Target, a HEAT repeat domain-containing protein from Nostocales: MLQLAPTDSVAIVASFLFDPKEQICELAALTLGESRLEEAFDLLRNCWQQTRNVELRGTLLLAIGMLRQDKAIDYLISIVAQGKDIDAKDAIAALAIYREDRELWQRVDQASKQRANQ

Starting antibody Fv: VH: QVQLQQSGPGLVKPSQTLSLTCGISGDSISELFNAWNWLRQSPSRGLEWLGRTLYSRGWKNDYAVSMKSRITINPDTSRNQFSLQLNSVTPEDTAVYYCARESVEFISGLLVYSVVWGRGTLVTVSS VL: QSVLTQPPSASGTPGQRVTISCSGSSSNIGRNIVNWYQQVPGKPPKLLIYYQHLRSSGVSDRFSGSKSGTSASLAISGLQSEDEADYYCEADDLSDNTTVFGGGTKLTVL

In silico complex, binder last:
């Protein structure tokens, strides 16, 4: 868990997002998501945009959702509305921890309907 | 502390199936970022990786290319163990068989990798 | 025989530095992580070095590892009698998601 000197630890953990072993990439992504640190969003998003591995992309979106940051939630909702089918499904799954938030889930529902009208 | 307890017969006849089990204490077989391996060692072949099972969005298995046609590794979450089945054995399959857990985690931002081994089981394939 | 090539034996006297080589290919050592194991007779292998150069918990700083191209090396400085053992290199192969080992090196302390 990233609890002491989190900025230095974030950079070290983030360097493993591009490790040759997928298991290590997933460990790094989830560690960053659990940290809830401000700078973790850009690191996770940049990795998500670069990787082609379908399973790792899903784990990265899950980690983004774990941050509990407005910009992370907005990013996931934009993927629900405008992303590829598989990414939108993964983004909805990543947002599932917020199901009890009525206002947020109205936004998720609206984004899903926008997708269907396209 | 994680410990692995191996069990299974030490003598198997040619053409039969070799079956071994590795029990796990101090950890769960379904814990993320663990990998559960079978290996073997003989004087003629040295140390040889046979395959692994791990849980990551479902159970995933990888097998050595030379073993794919004969090997099955099965996790058993209810008993917290994993098994090896090797079909159609010959005397060349005589070896000490090991199970092993690979584990990764971040501790204070540092990657820590560890391997825990079972004690080994000598399996002799002979008439 | 083994996918990774190690010398079958090595030797040194107490206090010397000994190196053990491990040669592979672009699909394993060239593109992936190299680990080293020590095995004392009658016991299972023990992890010494992972990620080419990181020491496992409890391993003396007399042990060090390195990688260059498709080859890896384990170095033991200040050789001691208890270092007498078999040493194995290991790498993952990303092309088929498998693990491969060297044939082992028997280290004798003279």
């Amino acid at each position: 868990m990233l609890q002491l000197a989190p900025t230095d630890s974030v950079a070290i953990v983030a360097s493993f997002l591009f490790d040759p072993k997928e298991q290590i990439c997933e460990l790094a992504a989830l560690t960053l998501g659990e940290s809830r640190l401000e700078e973790a969003f850009d690191l996770l998003r940049n990795c998500w945009q670069q990787t082609r591995n379908v399973e790792l992309r899903g784990t990265l979106l899950l980690a983004i959702g774990m941050l509990r940051q407005d910009k992370a939630i907005d990013y996931l909702i934009s993927i629900v509305a405008q992303g590829k089918d598989i990414d939108a499904k993964d983004a909805i799954a990543a947002l599932a921890i917020y199901r009890e938030d009525r206002e947020l889930w109205q936004r998720v529902d609206q984004a899903s309907k926008q997708r269907a009208n396209q | 502390q994680v410990q692995l307890q191996q069990s299974g017969p030490g003598l198997v006849k040619p053409s039969q199936t070799l079956s071994l089990t590795c029990g796990i204490s101090g950890d769960s077989i379904s814990e993320l970022f663990n990998a559960w391996n079978w290996l073997r060692q003989s004087p003629s072949r040295g140390l040889e990786w046979l395959g692994r099972t791990l849980y990551s969005r479902g159970w995933k298995n990888d097998y050595a290319v030379s073993m794919k046609s004969r090997i099955t590794i099965n996790p058993d979450t209810s008993r917290n163990q994993f098994s090896l089945q090797l079909n159609s054995v010959t005397p060349e399959d005589t070896a000490v068989y090991y199970c092993a857990r690979e584990s990764v985690e971040f501790i204070s931002g540092l990657l820590v990798y560890s391997v825990v081994w079972g004690r080994g089981t000598l399996v002799t394939v002979s008439s | 025989q083994s996918v990774l090539t190690q010398p079958p034996s090595a030797s040194g006297t107490p206090g010397q530095r000994v190196t053990i080589s491990c040669s592979g290919s672009s699909s394993n050592i060239g593109r992936n992580i190299v680990n080293w194991y020590q095995q004392v007779p009658g016991k299972p292998p023990k992890l010494l070095i992972y990620y080419q150069h990181l020491r496992s918990s409890g391993v003396s700083d007399r042990f060090s590892g390195s990688k260059s191209g498709t080859s890896a090396s384990l170095a033991i400085s200040g050789l001691q009698s208890e270092d007498e053992a078999d040493y194995y290199c290991e790498a993952d192969d990303l092309s088929d998601n498998t693990t491969v080992f060297g044939g082992g090196t028997k280290l004798t302390v003279l």

Numbering is sequential along each chain. Antibody residues carry the prefix VH or VL, and all others belong to the target. Every structure and binding effect described here comes from computation, not measurement.

The site is a largely helical surface with a nonpolar patch formed by V13, F16, I24, L27 and A28, which CDR-H3 covers. On one side, VL meets the loop residues D19, P20 and K21. On the other, CDR-H1 lies against Q23, E26, L27 and L30, and CDR-H2 forms salt bridges with E26 and E55. Each mutant is built on the parent, meaning the best design so far, and compared with it.

## Mutant 1: CDR-H3

With VH V104Y and VH S108Q, computed binding goes up. The valine packs against I24 and L27, whereas the tyrosine lies against K21 and I24, and VL Y51 gains contact with I24. VH 108 only grazes S9 before and after. The aromatic ring may suit the aliphatic stem of K21, although the two substitutions are not tested separately here. Both are carried forward.

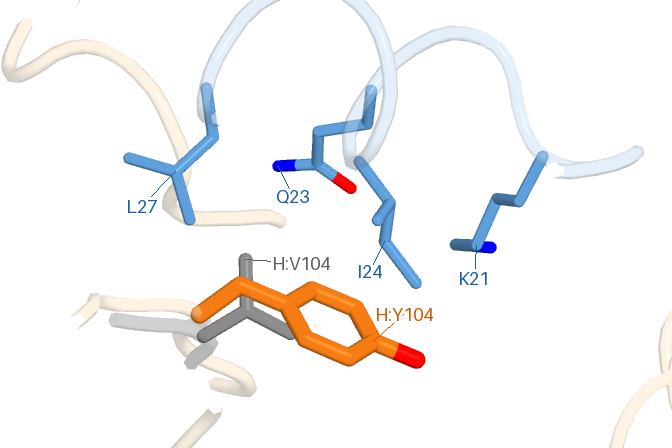
VH V104Y near K21, Q23, I24 and L27, with the old side chain in gray, the new one in orange and target residues in blue. These views use one predicted model apiece and draw its polar contacts as dashes; the text follows the consensus of the predictions, so the two can differ.

## Mutant 2: CDR-H1

VH A35D is computed to be favorable. The alanine makes no stable contact with the target, while the aspartate hydrogen-bonds to Q23. The gain probably comes from giving the glutamine amide an acceptor that a methyl group cannot supply. This mutant becomes the parent.

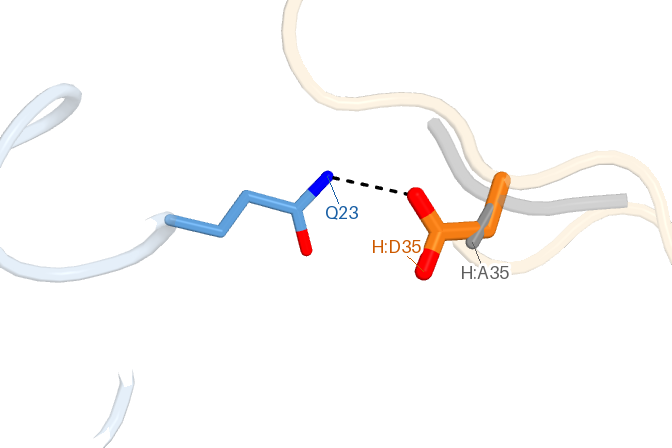
VH A35D beside target Q23.

## Mutant 3: the VH loops and CDR-L3

The combination of VH D35Y, VH K60R, VH Y104I and VL L94E is far inferior by the score. No reliable binding mode is predicted, so its contacts are unknown. In the parent, VH D35 bonds to Q23, VH K60 pairs with E55, VH Y104 covers K21 and I24, and VL L94 covers P20 and K21. Disturbing so much of the interface at once may explain the loss.

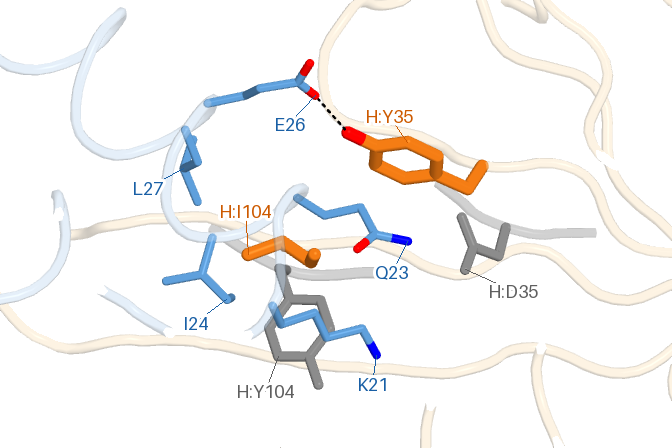
VH Y104I and VH D35Y with target K21, Q23, I24, E26 and L27.

## Mutant 4: CDR-H2, H3 and L2

VH L54H, VH S56K, VH L111I and VL Y51N together send computed binding sharply down, and the complex cannot be modelled with confidence. The parent's VH L54 and VH S56 only skim the target, but VH L111 rests on F16, and VL Y51 contacts F16 and I24 while hydrogen-bonding to D19. Asparagine is probably too short to serve both roles of the tyrosine, though any of the four changes could contribute.

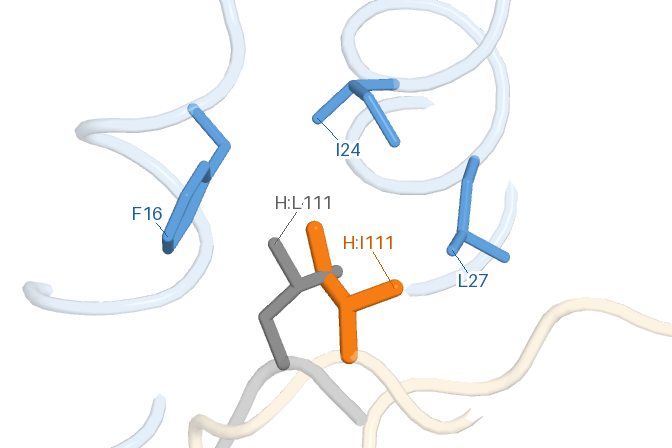
VH L111I among target F16, I24 and L27.

## Mutant 5: CDR-H3 and L3

Combining VH Y104S, VH F106I, VH L111M and VL D92Y is computed to be highly unfavorable. The placement of the antibody becomes uncertain. The set removes the charge that pairs VL D92 with K21 and two aromatic rings, including that of VH F106, which sits among V13, F16, L27, A28 and T31. Lost packing and lost charge pairing are both plausible causes.

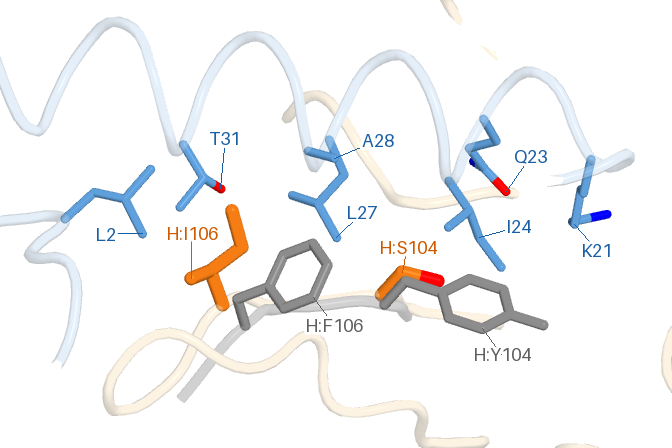
VH F106I and VH Y104S laid onto the parent's pose, with target K21, I24, L27, A28 and T31.

## Mutant 6: CDR-H3

On substitution of VH F106W alone, computed binding goes far down. The phenylalanine's seat among V13, F16, L27, A28 and T31 gives way to a model with no dependable binding mode. Tryptophan is also aromatic and largely nonpolar, so the likely problem is that its larger ring system does not fit the pocket.

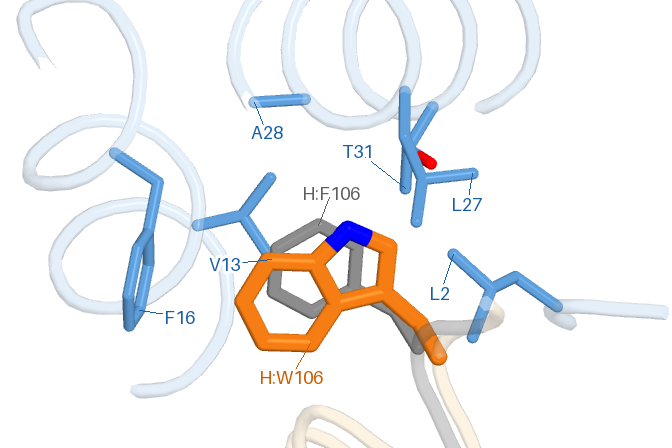
VH F106W with target V13, F16, L27, A28 and T31.

## Mutant 7: CDR-H1

VH F33V is far inferior to the parent by the score. The phenylalanine spans Q23, E26, L27 and L30 along a helix face, while valine reaches only L27. Elsewhere, VL I33 loses its packing on K21, and VL Y51 its packing on D19 and I24. K21 gains a salt bridge with VH D35 but also comes near the like charge of VH R52. The broad ring thus appears both to cover the helix and to hold the wider interface in register.

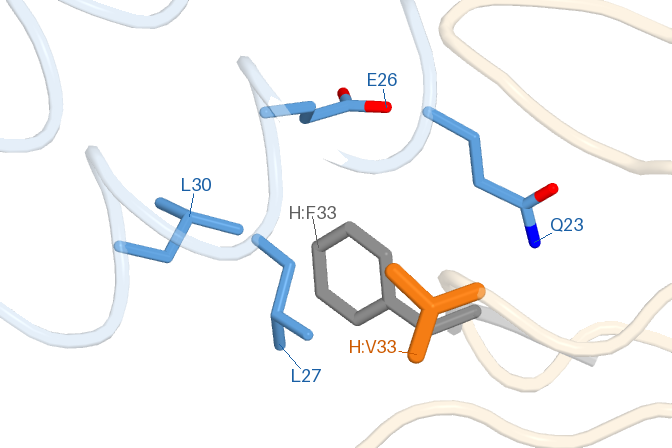
VH F33V against target Q23, E26, L27 and L30.

## Mutant 8: the VH loops

Computed binding drops steeply with VH D35Q, VH K60M, VH E105W and VH F106M. The hydrogen bond from VH 35 to Q23 and the salt bridge from VH 60 to E55 both disappear, and VH W105 merely brushes L27, as the glutamate does. VH M106 reaches the same residues as phenylalanine. The cost may lie in the lost polar pairs, or in a flexible chain filling the pocket less well than a flat ring.

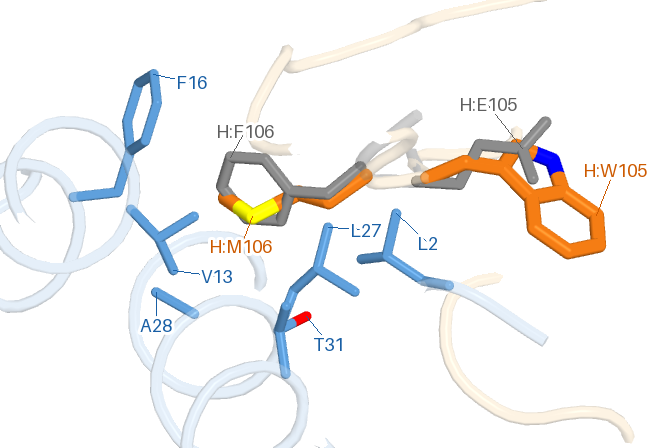
VH F106M and VH E105W with target V13, F16, L27, A28 and T31.

## Mutant 9: CDR-H3 and L1

The set VH Y104G, VH F106D, VH G109T and VL R31G is computed to be strongly unfavorable, and it yields no trustworthy complex. The parent's VH G109 and VL R31 make only marginal contacts. More likely causes are the glycine at VH 104, which removes the side chain covering K21 and I24, and the aspartate at VH 106, which offers a charge to a mostly nonpolar pocket.

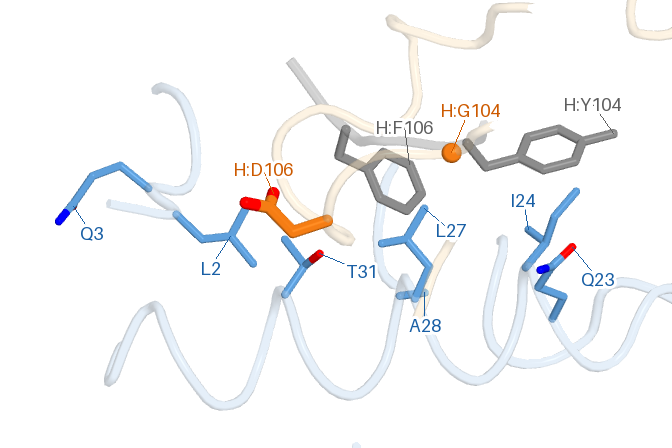
VH F106D and VH Y104G laid onto the parent's pose, with target Q23, I24, L27, A28 and T31.

## Mutant 10: CDR-H3 and L1

With VH F106L and VL R31S, computed binding goes down. Leucine keeps F16, L27 and A28 but loses V13 and T31, while VL 31 stays at the fringe of P20. VH L54 gains packing on Q23, and VH L111 gains it on I24 as VL Y51 loses it. Leucine seems to have suitable chemistry for the pocket but too little reach.

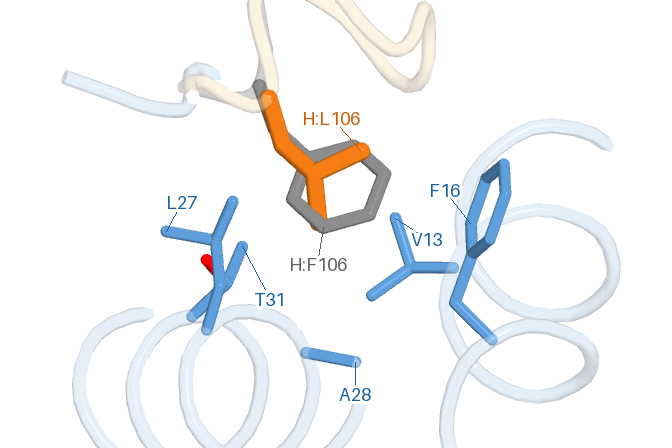
VH F106L with target V13, F16, L27, A28 and T31.

## Mutant 11: CDR-H3

VH Q108L leaves computed binding essentially unchanged. The glutamine has no persistent target contact in this parent, and leucine only grazes M1 and S9. A nonpolar side chain apparently finds little to bury at this edge of the site. The parent keeps its glutamine.

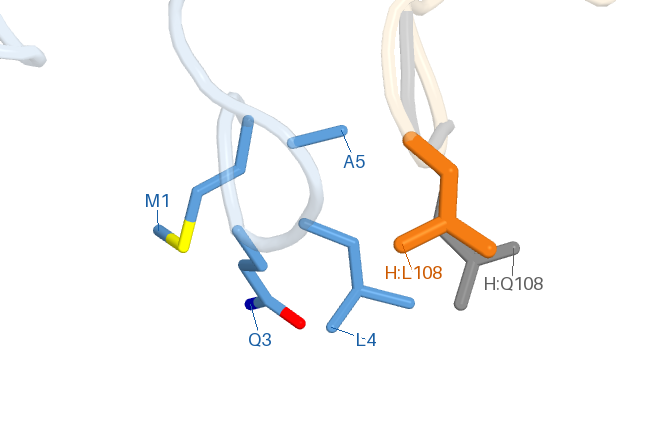
VH Q108L near target M1, Q3, L4 and A5.

## Mutant 12: CDR-H1 and H3

Pairing VH N34S with the reversion VH Q108S is inferior by the score. VH 34 lightly touches Q23 in both forms, and the serine at VH 108 adds only glancing contact with M1 and S9. The contacts do not explain the decline.

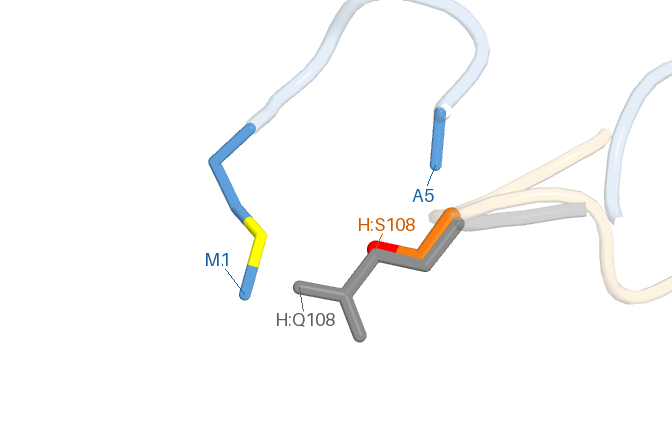
VH Q108S near target M1 and A5.

## Mutant 13: CDR-H3 and L3

Together, VH Y104F, VH F106K, VH L111A and VL L94G are computed to be very unfavorable. No binding mode is predicted with confidence. Lysine would bring a charge into the pocket occupied by VH F106, while alanine and glycine cut back side chains that cover F16, P20 and K21. These changes probably outweigh the loss of the VH Y104 hydroxyl, but their effects cannot be separated.

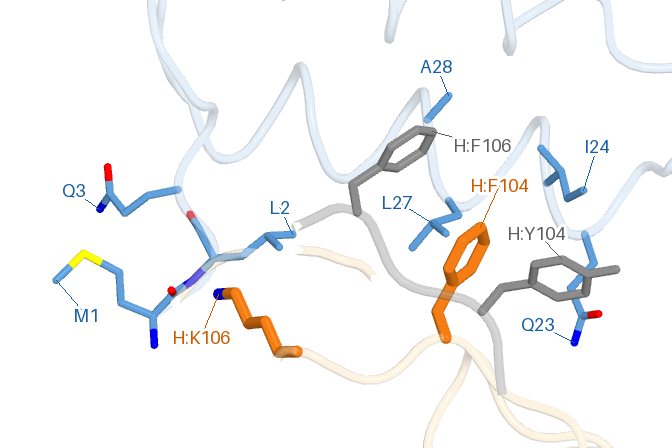
VH F106K and VH Y104F laid onto the parent's pose, with target Q23, I24, L27 and A28.

## Mutant 14: CDR-H2 and H3

VH S56T with VH F106L brings computed binding down. Threonine, like serine, scarcely reaches E26, and VH R57 gains packing on G58. The leucine retains T31 this time but again misses V13. Both mutants carrying VH F106L fall below the parent, which supports the inference that the pocket prefers phenylalanine, although neither tests the substitution alone.

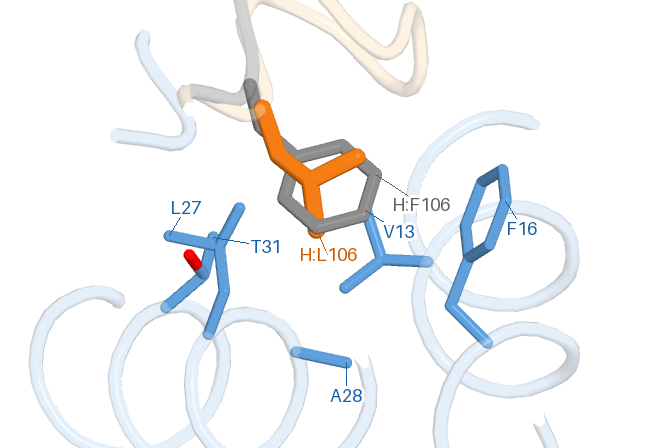
VH F106L among target V13, F16, L27, A28 and T31.

## Mutant 15: CDR-H1, H3, L1 and L3

The mutant carrying VH L32R, VH E102V, VL R31K and VL D92E is superior by the score. Whereas VH L32 has no stable contact, the arginine forms a salt bridge with E26, packs against L30 and hydrogen-bonds to T59. Its long stem and charged tip suit this mixed surface, making it the likeliest contributor, though it is not tested alone.

VL E92 preserves the salt bridge with K21, VH 102 has no lasting target contact in either form, and VL K31 gives up a faint contact with P20. Elsewhere, VH Y104 gains a hydrogen bond to K21, VH L111 gains packing on I24, and VL Y51 loses its packing on F16. All four substitutions pass into the new parent.

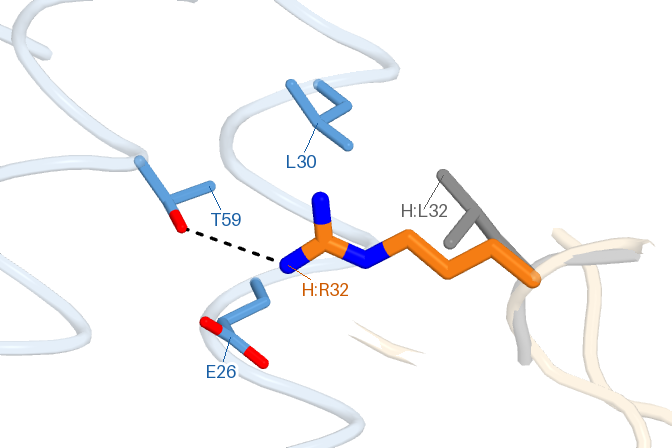
VH L32R with target E26, L30 and T59.

## Mutant 16: CDR-L3

VL E92L is computed to be unfavorable. The salt bridge with K21 shrinks to a slight touch, VL L94 loses its packing on K21, and VH R32 loses its contacts with L30 and T59. VH D35 forms a new salt bridge with K21, apparently without making up the difference. The lysine seems best served by an acidic partner at VL 92.

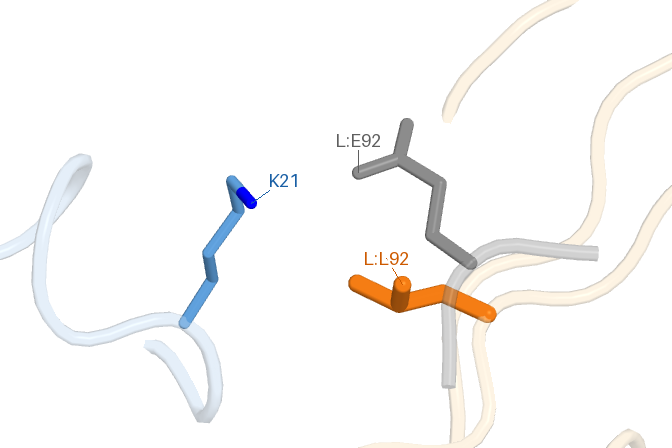
VL E92L beside target K21.

## Mutant 17: CDR-H3, L2 and L3

With VH Y104R, VH Y113G, VL Y51R and VL L94I, computed binding goes down. K21 loses its hydrogen bonds with both VH tyrosines and its packing with VL 94. VH R104 keeps I24 and hydrogen-bonds to Q23, while VL R51 forms a salt bridge with D19 but no longer packs on D19 or I24. The new polar pairs probably do not offset the lost ring packing and the thinner contact around K21. The parent is retained.

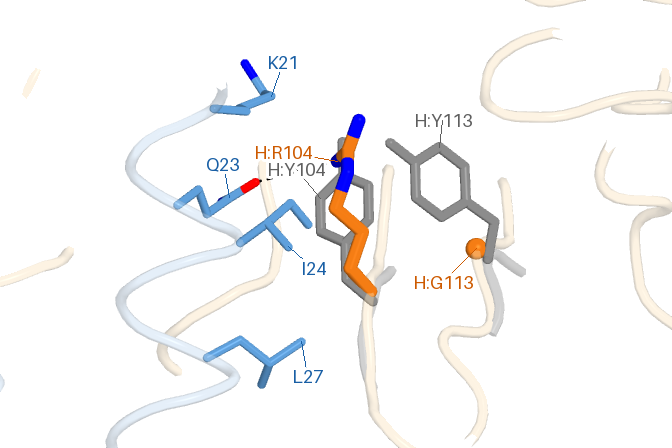
VH Y104R and VH Y113G with target K21, Q23, I24 and L27.

## The resulting design and the target's preferences

Mutant 15 is the best design overall and is far superior to the start by the score. It carries VH L32R, VH A35D, VH E102V, VH V104Y, VH S108Q, VL R31K and VL D92E, and its interface is predicted with confidence.

Final Fv: VH: QVQLQQSGPGLVKPSQTLSLTCGISGDSISERFNDWNWLRQSPSRGLEWLGRTLYSRGWKNDYAVSMKSRITINPDTSRNQFSLQLNSVTPEDTAVYYCARVSYEFIQGLLVYSVVWGRGTLVTVSS VL: QSVLTQPPSASGTPGQRVTISCSGSSSNIGKNIVNWYQQVPGKPPKLLIYYQHLRSSGVSDRFSGSKSGTSASLAISGLQSEDEADYYCEAEDLSDNTTVFGGGTKLTVL

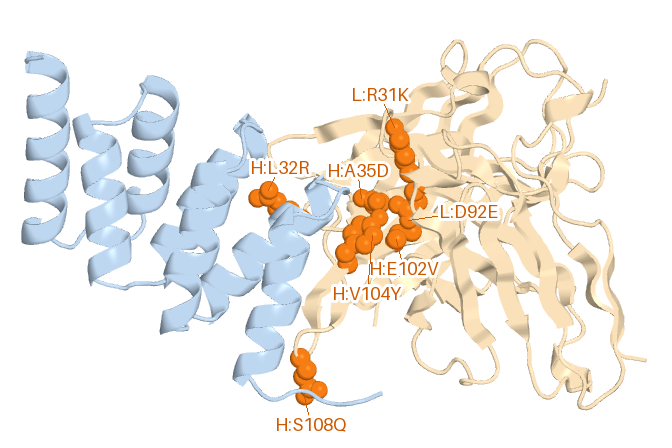
The final complex, with the target in pale blue, the antibody in pale orange and side chains that differ from the start as orange spheres.

The predictions favor an interface built on two phenylalanines. VH F106 fills the pocket formed by V13, F16, L27, A28 and T31, and VH F33 covers the helix face from Q23 to L30. VH L111 extends the nonpolar packing over F16 and I24, and VL Y51 combines packing with a hydrogen bond to D19.

Around this core, the predictions favor complementary polar side chains: aspartate at VH 35 for Q23, an acid at VL 92 for K21 and, on less direct evidence, arginine at VH 32 for E26 and T59. K21 is further enclosed by hydrogen bonds with VH Y104 and VH Y113 and by packing from VL I33 and VL L94. The peripheral VH 108 accepts glutamine or leucine.

The clearest changes to avoid are a larger ring at VH 106, a small side chain at VH 33 and a nonpolar replacement for the acid at VL 92. Aliphatic or charged residues at VH 106 and removal of the interface tyrosines also accompany lower computed binding, although these are tested only in combination with other substitutions.